Antibody changes at the interface with AlpA family phage regulatory protein

The target is AlpA family phage regulatory protein; the sequence shown may be one domain of it: MSDKTFSPPSEELRTKLLARSGQCERLVRESDRRAITGVSRTQWWTLERKRAAPARLKLGCNSVAWRLSDLLAWIEQQGA
The starting design is an antibody Fv, with the heavy and light chains each numbered sequentially along the sequence shown: VH: QVQLQQSRAELARPGASVKMSCKASGYNFTIGAMQWVKQRPGQALEWIGYIVPLLGLVKNNQKFKDKATLTADKSSSTAYMQLSSLTSDDSAVYYCAREIDDHRYWGQGTTLTVSS VL: DIVLTQSPAILSVTPGDSVSLSCRASQSISDELHWYQQRSHESPRLLITYASKLASGIPSRFSGNGSGTDFTLNINSVETEDFGMYFCQQDDDLPYTFGGGTKLEIK

A model of the two together, with the target as the first chain:
């Protein structure tokens, strides 16, 4: 798990990552974010505070999500 | 709506292997996690593991690492669980499940009976 | 592994009674505790997520509280449809684990 600062990818890179995965852009809720990234809720929150993970999006009261393209970019960063 | 359709009940001999399936619809199967859970009669639920088809990522309960193998076929939106070296302790109902925040969707269960 | 201990094992009540079911974790799991109902021959049904958030479609007579190691599921004015098994589950750390369950039965 990397402590590198996460920089949001360009829209060009987002399109490439989504196309490579066969996916359209979508919001990913907590349970799928946890499964996709392999990072517990507590550890992910720590990474977010350090700006080492994509910022969460608020969907309303007590609801959060992440852009799929942000998660894919973050995963690429871990595998480099 | 999310639907999870599991394969038919299985009857097997000790030492054999079985492969059961869970066909998903109503959500993005490729990016969504699919959970597997075991329930013996009159006993608590046991978490076996999950698979995320996009990455081929599998997380297993260590208790089941040599028992259960999780796979997925993205083209058919079907998750599979293979149980090997069957014993009577493997007789149980097995569920697949999909979790989204304030919802959990469960398959109807596949009953496995292992008898000599 | 994180052990979840539910008590009581069996709770006999009359419809209209209010009850509380306990789930205790062997280590802190913050709010990563979820409650399920399971009726005979049915798949589990999520009632409460993150210790206190009511799941979609669940009647407001169900509520949950607690954090850390001690968690409670409350049912205000039990209805006949509420009888069955209740399980807690944690997903704070792998492997995910379930409690042994509490059977809610008619007195």
């Amino acid at each position: 798990m990397s402590d590198k600062t996460f920089s949001p990818p360009s829209e060009e890179l987002r399109t490439k990552l989504l196309a490579r995965s066969g996916q359209c852009e979508r919001l990913v809720r907590e349970s799928d974010r946890r499964a996709i990234t392999g990072v517990s809720r507590t550890q992910w929150w720590t990474l977010e505070r350090k700006r080492a993970a994509p910022a969460r999006l608020k969907l309303g009261c007590n609801s959060v999500a992440w852009r799929l393209s942000d998660l894919l970019a973050w995963i690429e960063q871990q595998g480099a | 709506q999310v639907q999870l359709q599991q394969s038919r009940a299985e009857l097997a001999r000790p030492g054999a292997s079985v492969k059961m399936s869970c066909k998903a619809s109503g959500y993005n199967f490729t990016i969504g996690a699919m959970q597997w859970v075991k329930q013996r009669p009159g006993q608590a639920l046991e978490w076996i593991g999950y698979i995320v088809p996009l990455l081929g990522l599998v997380k297993n309960n260590q208790k089941f690492k040599d028992k259960a193998t999780l796979t997925a076929d993205k083209s058919s939106s079907t998750a599979y669980m293979q149980l090997s070296s069957l014993t009577s302790d493997d007789s149980a109902v097995y569920y697949c499940a999909r979790e989204i925040d304030d919802h959990r969707y469960w398959g109807q269960g596949t009953t496995l009976t292992v008898s000599s | 592994d994180i052990v979840l201990t539910q008590s009581p094992a069996i709770l006999s009540v009359t419809p209209g009674d209010s009850v509380s079911l306990s789930c205790r974790a062997s280590q802190s799991i913050s709010d990563e505790l979820h409650w399920y109902q399971q009726r005979s021959h049915e798949s589990p049904r999520l009632l409460i997520t993150y210790a206190s958030k009511l799941a979609s479609g669940i009647p407001s007579r169900f509520s949950g509280n607690g954090s850390g190691t001690d968690f409670t599921l409350n049912i205000n004015s039990v209805e006949t449809e509420d009888f069955g098994m209740y399980f807690c589950q944690q997903d704070d750390d792998l492997p995910y684990t379930f409690g042994g369950g509490t059977k809610l039965e008619i007195k």
The structures and binding outcomes described here were all computed by a structure prediction model, and none was measured in the laboratory.

The first mutant carried a single change, heavy Asp101 to Arg. Asp101 sits in the third heavy CDR loop, where in the starting design, the first reference, it lay against Arg29 of the target and formed a salt bridge with it. The change is expected to reduce affinity severely. The model no longer settled on a dependable placement for the antibody, so no new contacts could be read. The likely reason is charge: the swap replaces an attraction to Arg29 with a repulsion between two positive side chains. The starting design remained the reference.

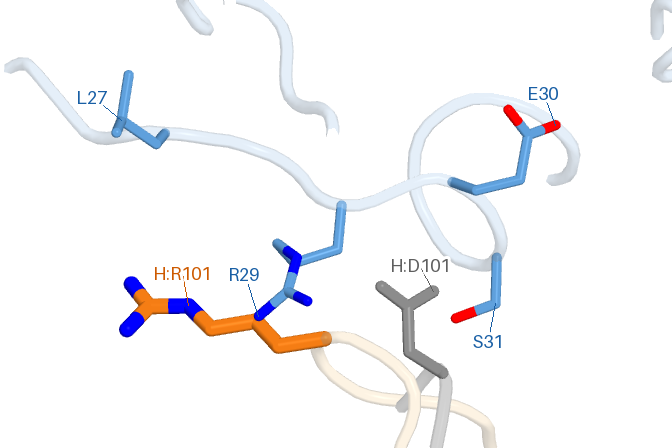
Close-up of heavy Asp101 to Arg, with the old side chain in gray, the new one in orange and target residues Leu27, Arg29, Glu30 and Ser31 in blue. Dashes in these pictures mark polar contacts in a single prediction; the discussion ignores those that don't recur across predictions.

The next mutant combined two neighboring changes in the same loop, heavy Glu99 to Trp and heavy Ile100 to Tyr. Glu99 had formed a salt bridge with target Arg34, and its backbone had hydrogen-bonded to target Ser31. Ile100 had only grazed Ser31. By the model, this mutant is less likely to bind than the reference, which stayed in place. Its pose was again uncertain. Tryptophan cannot replace the negative charge that faced Arg34, which probably contributed, though the pair does not show how much each change mattered.

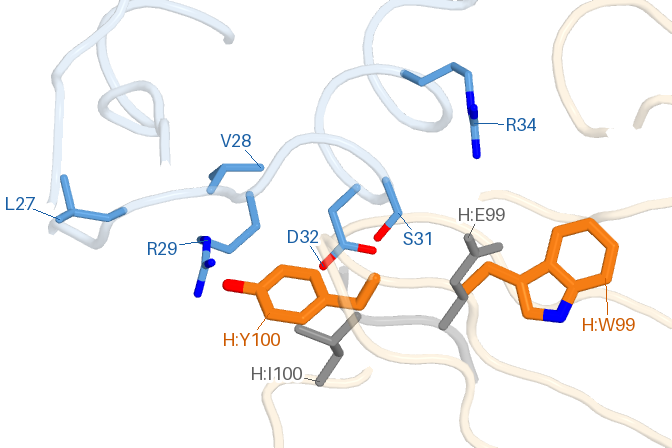
Close-up of heavy Glu99 to Trp and Ile100 to Tyr, with target residues Leu27, Val28, Arg29, Ser31, Asp32 and Arg34.

Another double mutant joined heavy Asn28 to Arg with light Tyr96 to Glu. Asn28, in the first heavy CDR, had hydrogen-bonded to target Gln23, while Tyr96, in the third light CDR, came only marginally near target Arg34. Predicted affinity decreased by a large margin, and the reference was kept. With no reliable pose, the new contacts are unknown. One plausible factor is that Arg28 brought positive charge toward a surface that already holds target Arg26. A glutamate near Arg34 might have looked favorable on charge alone, but it did not rescue the pair.

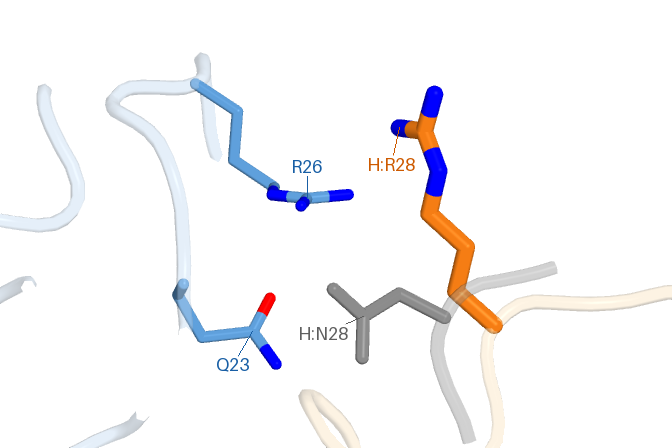
Close-up of heavy Asn28 to Arg, with target residues Gln23 and Arg26.

Asn28 was changed again in the following mutant, this time to Leu, together with light Tyr50 to Gln. The asparagine still held its hydrogen bond to Gln23, and Tyr50, in the second light CDR, lay against target Arg41. The combination is predicted to be very harmful, and the reference did not change. The model gave no trustworthy placement. Leucine has no polar group in its side chain to offer Gln23, and glutamine lacks the aromatic ring that had covered Arg41. Either loss could have contributed.

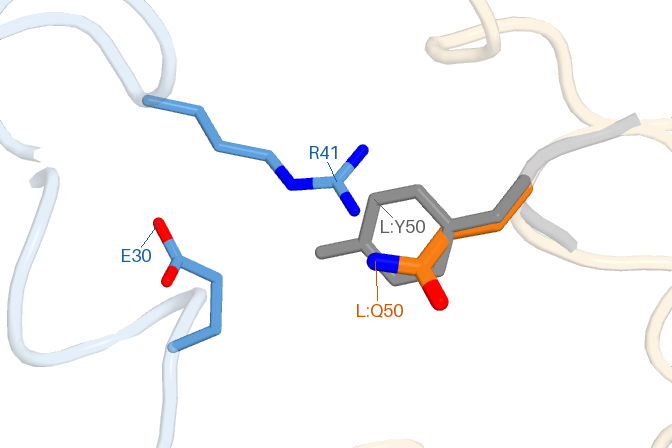
Close-up of light Tyr50 to Gln, with target residues Glu30 and Arg41.

Heavy Leu54 to Phe was then tried alone. Leu54 is in the second heavy CDR and had made contact with target Ser21. This mutant is expected to enhance affinity, and it became the new reference. Phe54 kept the contact with Ser21 and added Gln23, Ile36 and Leu72, while nearby heavy Leu57 also came to rest on Ile36. The larger aromatic side chain probably covers more of this partly greasy patch than leucine could.

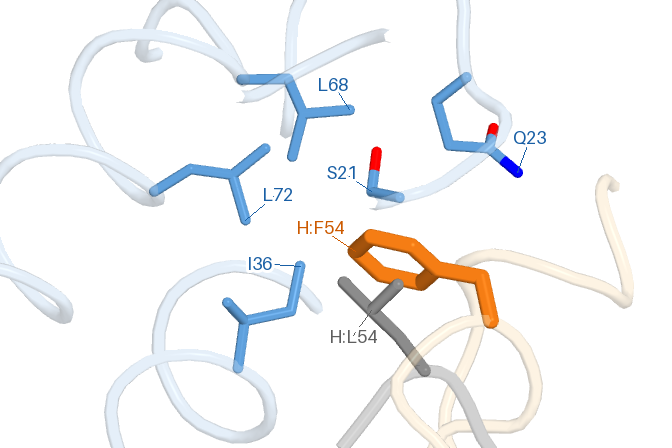
Close-up of heavy Leu54 to Phe, with target residues Ser21, Gln23, Ile36, Leu68 and Leu72.

Starting from the Phe54 design, a mutant paired heavy Tyr50 to Gly with light Asp91 to Gln. Tyr50, in the second heavy CDR, had both lain against target Ala35 and hydrogen-bonded to its backbone. Asp91, in the third light CDR, had formed a salt bridge with Arg34. The model rated the mutant less likely to bind, and the reference was retained. Gly50 made no lasting contact, Gln91 only skimmed Arg34, and heavy Leu57 lost its contact with Ile36. Glycine has no side chain to fill the tyrosine's place, and glutamine carries no charge to pair with Arg34, so both changes removed something useful, in proportions that remain unknown.

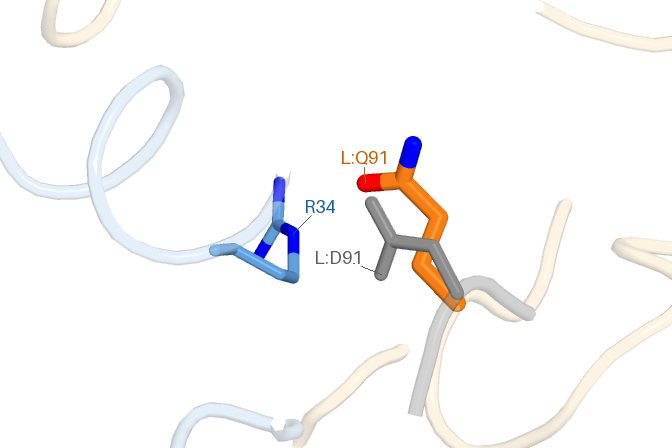
Close-up of light Asp91 to Gln, with target residue Arg34.

The next pair was heavy Ile31 to Trp and heavy Phe54 to Val. Ile31, in the first heavy CDR, rested on target Arg26, and Phe54 covered Ser21, Gln23, Ile36 and Leu72. Predicted affinity decreased greatly, so the Phe54 design stayed as the reference. No dependable pose emerged. Valine is much smaller than phenylalanine and would be expected to leave part of the patch uncovered; whether the bulky Trp31 also did damage cannot be separated out.

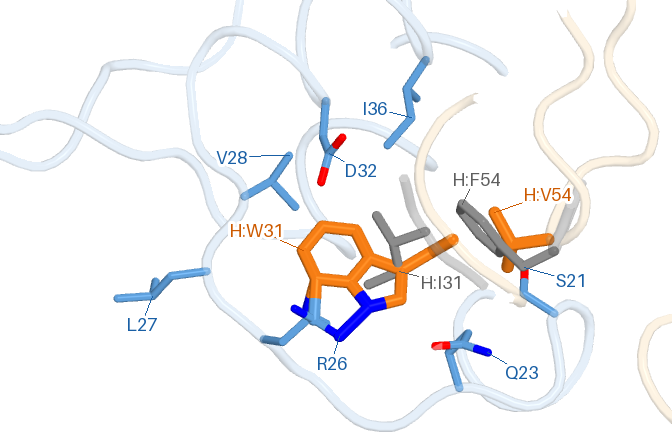
Close-up of heavy Ile31 to Trp and Phe54 to Val, with target residues Ser21, Gln23, Arg26, Leu27, Val28, Asp32 and Ile36.

Two adjacent positions in the third light CDR were changed together: light Asp91 to Gly and light Asp92 to Leu. Asp91 had its salt bridge with Arg34, and Asp92 lay at the margin of target Ser40 and Thr42. The mutant is predicted to be strongly harmful, and it was not carried forward. Its placement was unreliable. The pair removed two negative charges from a side of the interface rich in target arginines, which is the simplest explanation available.

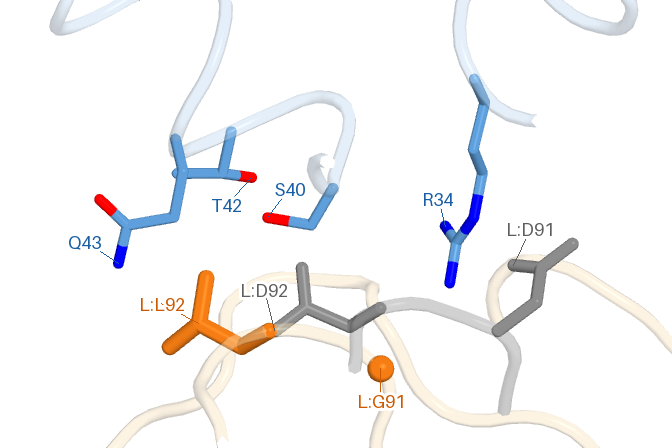
Close-up of light Asp91 to Gly and Asp92 to Leu, with target residues Arg34, Ser40, Thr42 and Gln43.

A further double mutant changed heavy Ile100 to Phe and light Asp93 to Tyr. Ile100 had only a marginal contact with Ser31, and Asp93 had no steady contact with the target. This mutant is more likely to bind, by the model, and became the reference. Neither new side chain gained much of its own: Phe100 still just brushed Ser31, and Tyr93 remained without a steady partner. The difference appeared next door, where heavy Asp101 now touched Glu30 and hydrogen-bonded to both the side chain and the backbone of Ser31, while the backbone hydrogen bond from Glu99 to Ser31 was lost. A better-seated Asp101 may account for the gain, but which change brought it about is unresolved.

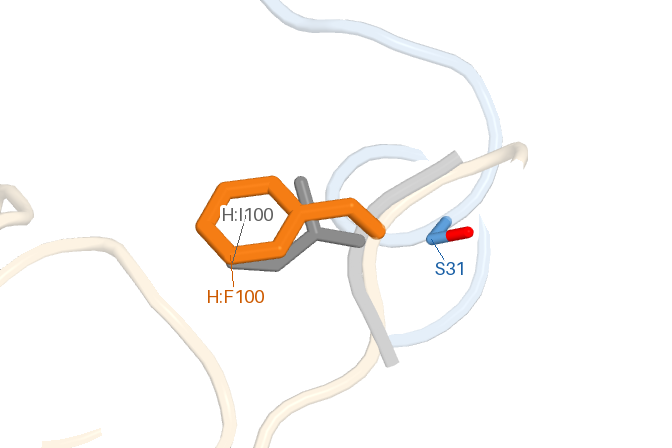
Close-up of heavy Ile100 to Phe, with target residue Ser31.

Next came heavy Phe54 to Arg with light Glu32 to Gln. Phe54 by now covered Leu68 as well as Ser21, Gln23, Ile36 and Leu72. Glu32, in the first light CDR, formed a salt bridge with Arg41 and hydrogen bonds to the side chain and backbone of Thr42. A large drop in affinity is expected from this pair, and the reference stood. The pose was not reliable enough to read. A charged arginine is poorly suited to a patch containing Ile36, Leu68 and Leu72, and glutamine gives up the charge that attracted Arg41; the two effects were not tested apart.

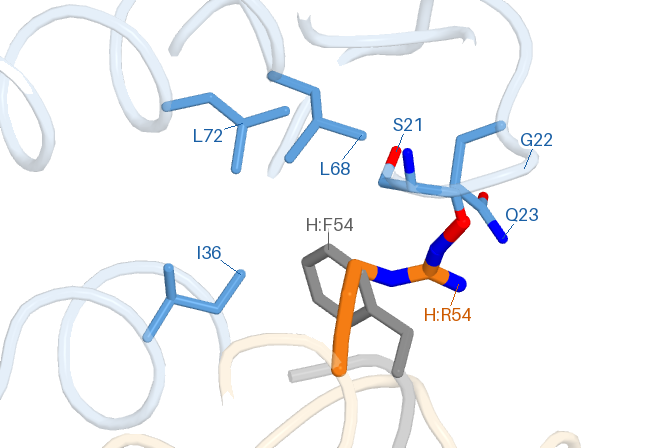
Close-up of heavy Phe54 to Arg, with target residues Ser21, Gly22, Gln23, Ile36, Leu68 and Leu72.

Heavy Leu55 to Asn was a single change beside Phe54. Leu55 had rested on target Ile36. The change is predicted to be essentially harmless, neither helping nor hurting noticeably, and the reference was left as it was. The antibody nevertheless shifted on the target. Asn55 contacted Ile75 and hydrogen-bonded to its backbone, Asn28 hydrogen-bonded to the backbone of Ser21, and Ile31 moved from Arg26 to Ser21 and Ile36. In exchange, Tyr50 lost both of its interactions with Ala35. The new contacts probably offset the lost ones.

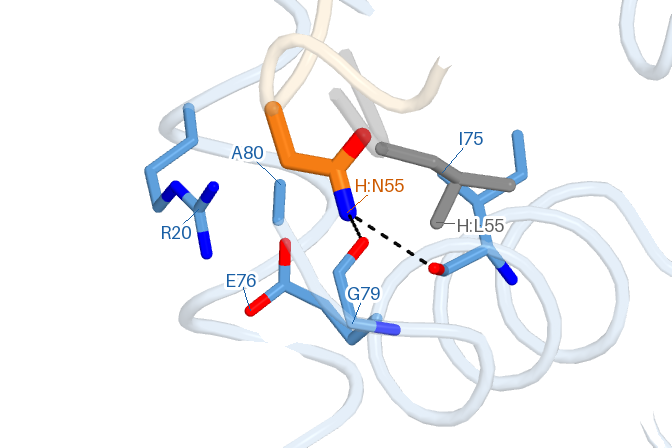
Close-up of heavy Leu55 to Asn, with the old binder laid onto the new pose and target residues Arg20, Ile75, Glu76, Gly79 and Ala80.

The following mutant joined heavy Gly32 to Phe with heavy Asp101 to Glu. Gly32, in the first heavy CDR, had barely met target Asp32. Asp101 held its salt bridge with Arg29, touched Glu30 and hydrogen-bonded to Ser31 and to the backbone of Glu30 and Ser31. Predicted affinity fell far below that of the reference, which was kept. The pose shifted: Phe32 landed on Asp32, Ala35 and Ile36, but Tyr50 lost Ala35, and Glu101 kept only Ser31. Glutamate has the same charge as aspartate but is longer, so the loss of the Arg29 salt bridge may reflect poor fit, the displacement of the antibody, or both.

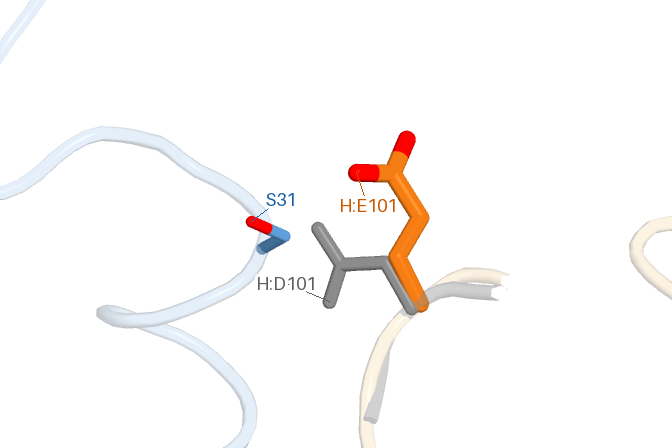
Close-up of heavy Asp101 to Glu, with the old binder laid onto the new pose and target residue Ser31.

Heavy Val52 to Thr was then combined with light Ser30 to Ile. Val52, in the second heavy CDR, lay against Ala35, and Ser30, in the first light CDR, hydrogen-bonded to Thr42. This mutant is much less likely to bind, by the model, and was set aside. Thr52 made only slight contact with Ala35 and Ile36, Ile30 touched Thr42 without the hydrogen bond, and heavy Leu57 lost Ile36. Both changes exchanged a side chain for one of mismatched polarity, though so large a drop is more than these modest losses readily explain.

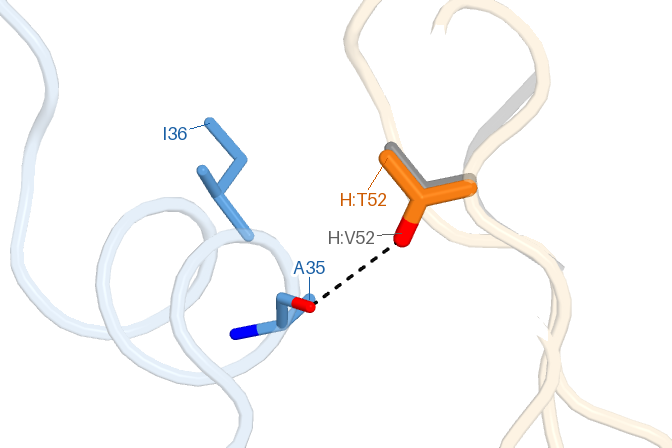
Close-up of heavy Val52 to Thr, with target residues Ala35 and Ile36.

Leu55 was revisited with a single change to Phe. In the reference it still rested on Ile36. The result is predicted to be very harmful, and the reference was unchanged. The model lost its steady placement. Since phenylalanine is also hydrophobic, its greater bulk is the likelier problem here.

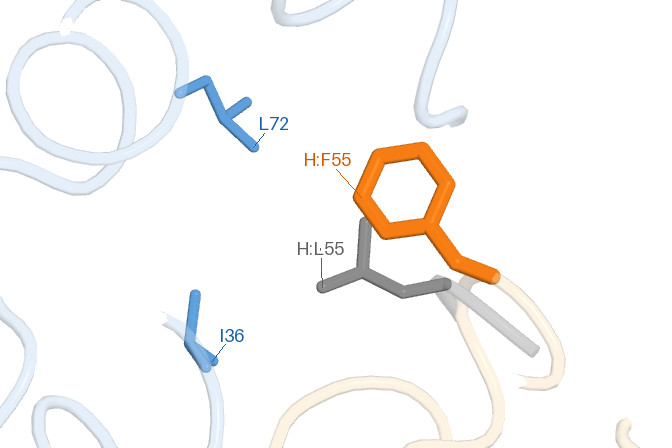
Close-up of heavy Leu55 to Phe, with target residues Ile36 and Leu72.

The next mutant carried heavy His103 to Ser and light Tyr50 to Trp. His103, late in the third heavy CDR, had no steady contact with the target, while Tyr50 lay against Arg41. The pair is expected to enhance affinity and was adopted as the reference. Ser103 also stayed free of the target. Trp50 kept Arg41 and reached Glu30 as well, although light Glu32 lost its salt bridge with Arg41. The larger aromatic surface of tryptophan is a reasonable explanation, but a contribution from Ser103 cannot be excluded.

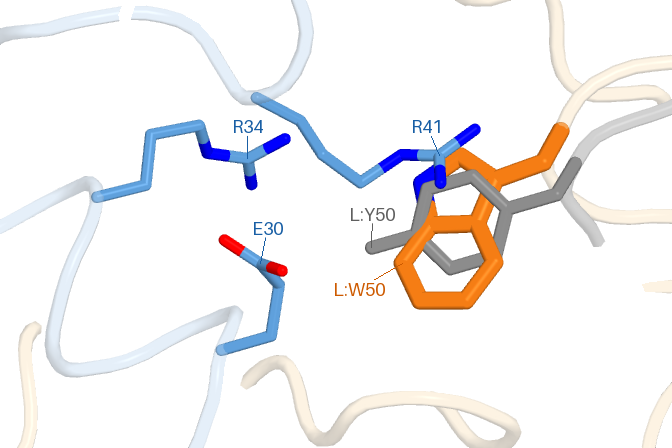
Close-up of light Tyr50 to Trp, with target residues Glu30, Arg34 and Arg41.

Heavy Ala33 to Arg was tested alone. Ala33, in the first heavy CDR, made only faint contact with Asp32 and Ala35. Affinity is predicted to drop sharply, and the reference was retained. No dependable pose remained. Arginine is far larger than alanine and brings a positive charge close to target Arg34, so crowding, repulsion or both may be involved.

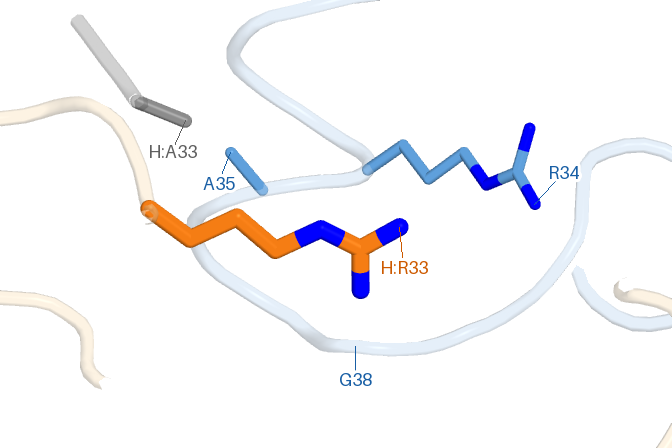
Close-up of heavy Ala33 to Arg, with target residues Arg34, Ala35 and Gly38.

The last mutant changed heavy Thr30 to Trp. Thr30, also in the first heavy CDR, had just reached Gln23. The change is predicted to be harmful, and it was not kept. Trp30 still did no more than reach Gln23, and the backbone of Ala33 gained a hydrogen bond to Asp32. These contacts do not explain the decline.

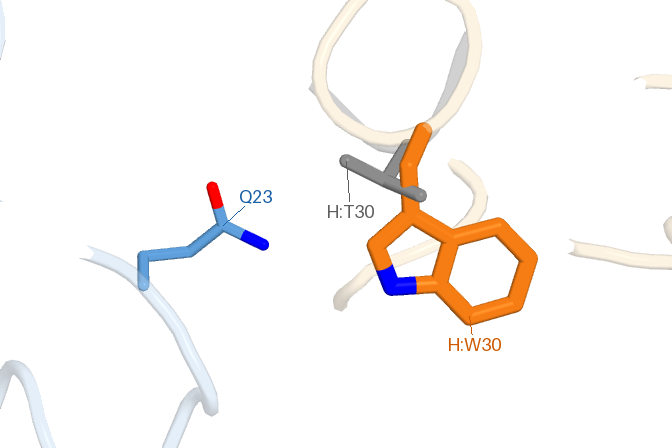
Close-up of heavy Thr30 to Trp, with target residue Gln23.

The best design overall was therefore the one with heavy Leu54 to Phe, Ile100 to Phe and His103 to Ser, and light Asp93 to Tyr and Tyr50 to Trp. Its predicted affinity is far better than that of the starting design. Its sequence, heavy and light chains, is: VH: QVQLQQSRAELARPGASVKMSCKASGYNFTIGAMQWVKQRPGQALEWIGYIVPFLGLVKNNQKFKDKATLTADKSSSTAYMQLSSLTSDDSAVYYCAREFDDSRYWGQGTTLTVSS VL: DIVLTQSPAILSVTPGDSVSLSCRASQSISDELHWYQQRSHESPRLLITWASKLASGIPSRFSGNGSGTDFTLNINSVETEDFGMYFCQQDDYLPYTFGGGTKLEIK

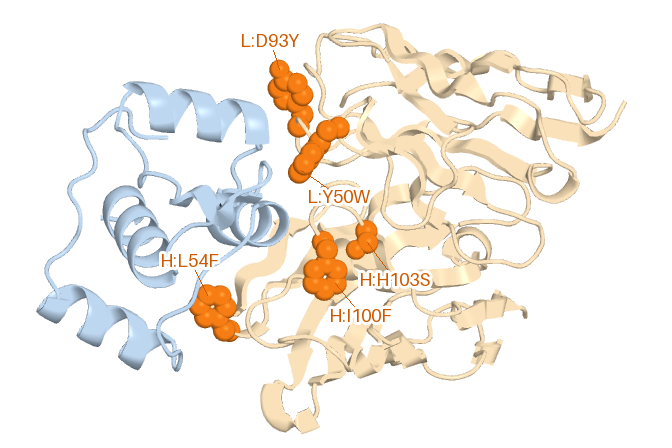
The whole final complex, with the target in pale blue, the binder in pale orange and the side chains that differ from the start as orange spheres.

For this target, the predictions favor a binder that matches two kinds of surface. Around Ser21, Gln23, Ile36, Leu68 and Leu72, heavy position 54 wants a large aromatic side chain: Phe outperformed Leu on its own, while Val and Arg failed in company with other changes. Position 55 is more particular, tolerating Leu or Asn but not Phe. Heavy Tyr50 and Val52 appear worth keeping against Ala35, though each was changed only in a pair.

Around target Arg29, Arg34 and Arg41, the binder needs negative charge. Heavy Asp101 is the clearest case, since Arg there was ruinous by itself; Glu also fared badly, but alongside another change. Heavy Glu99 and light Asp91 and Glu32 deserve the same caution, with evidence that comes only from pairs. Light position 50 seems to prefer an aromatic residue over Arg41, with Trp the most promising. In the first heavy CDR, Ala33 should stay small and Thr30 should not become Trp, while Asn28 is best left alone. Above all, the predictions advise against adding positive charge near the target's arginines or putting bulk where the fit is already close.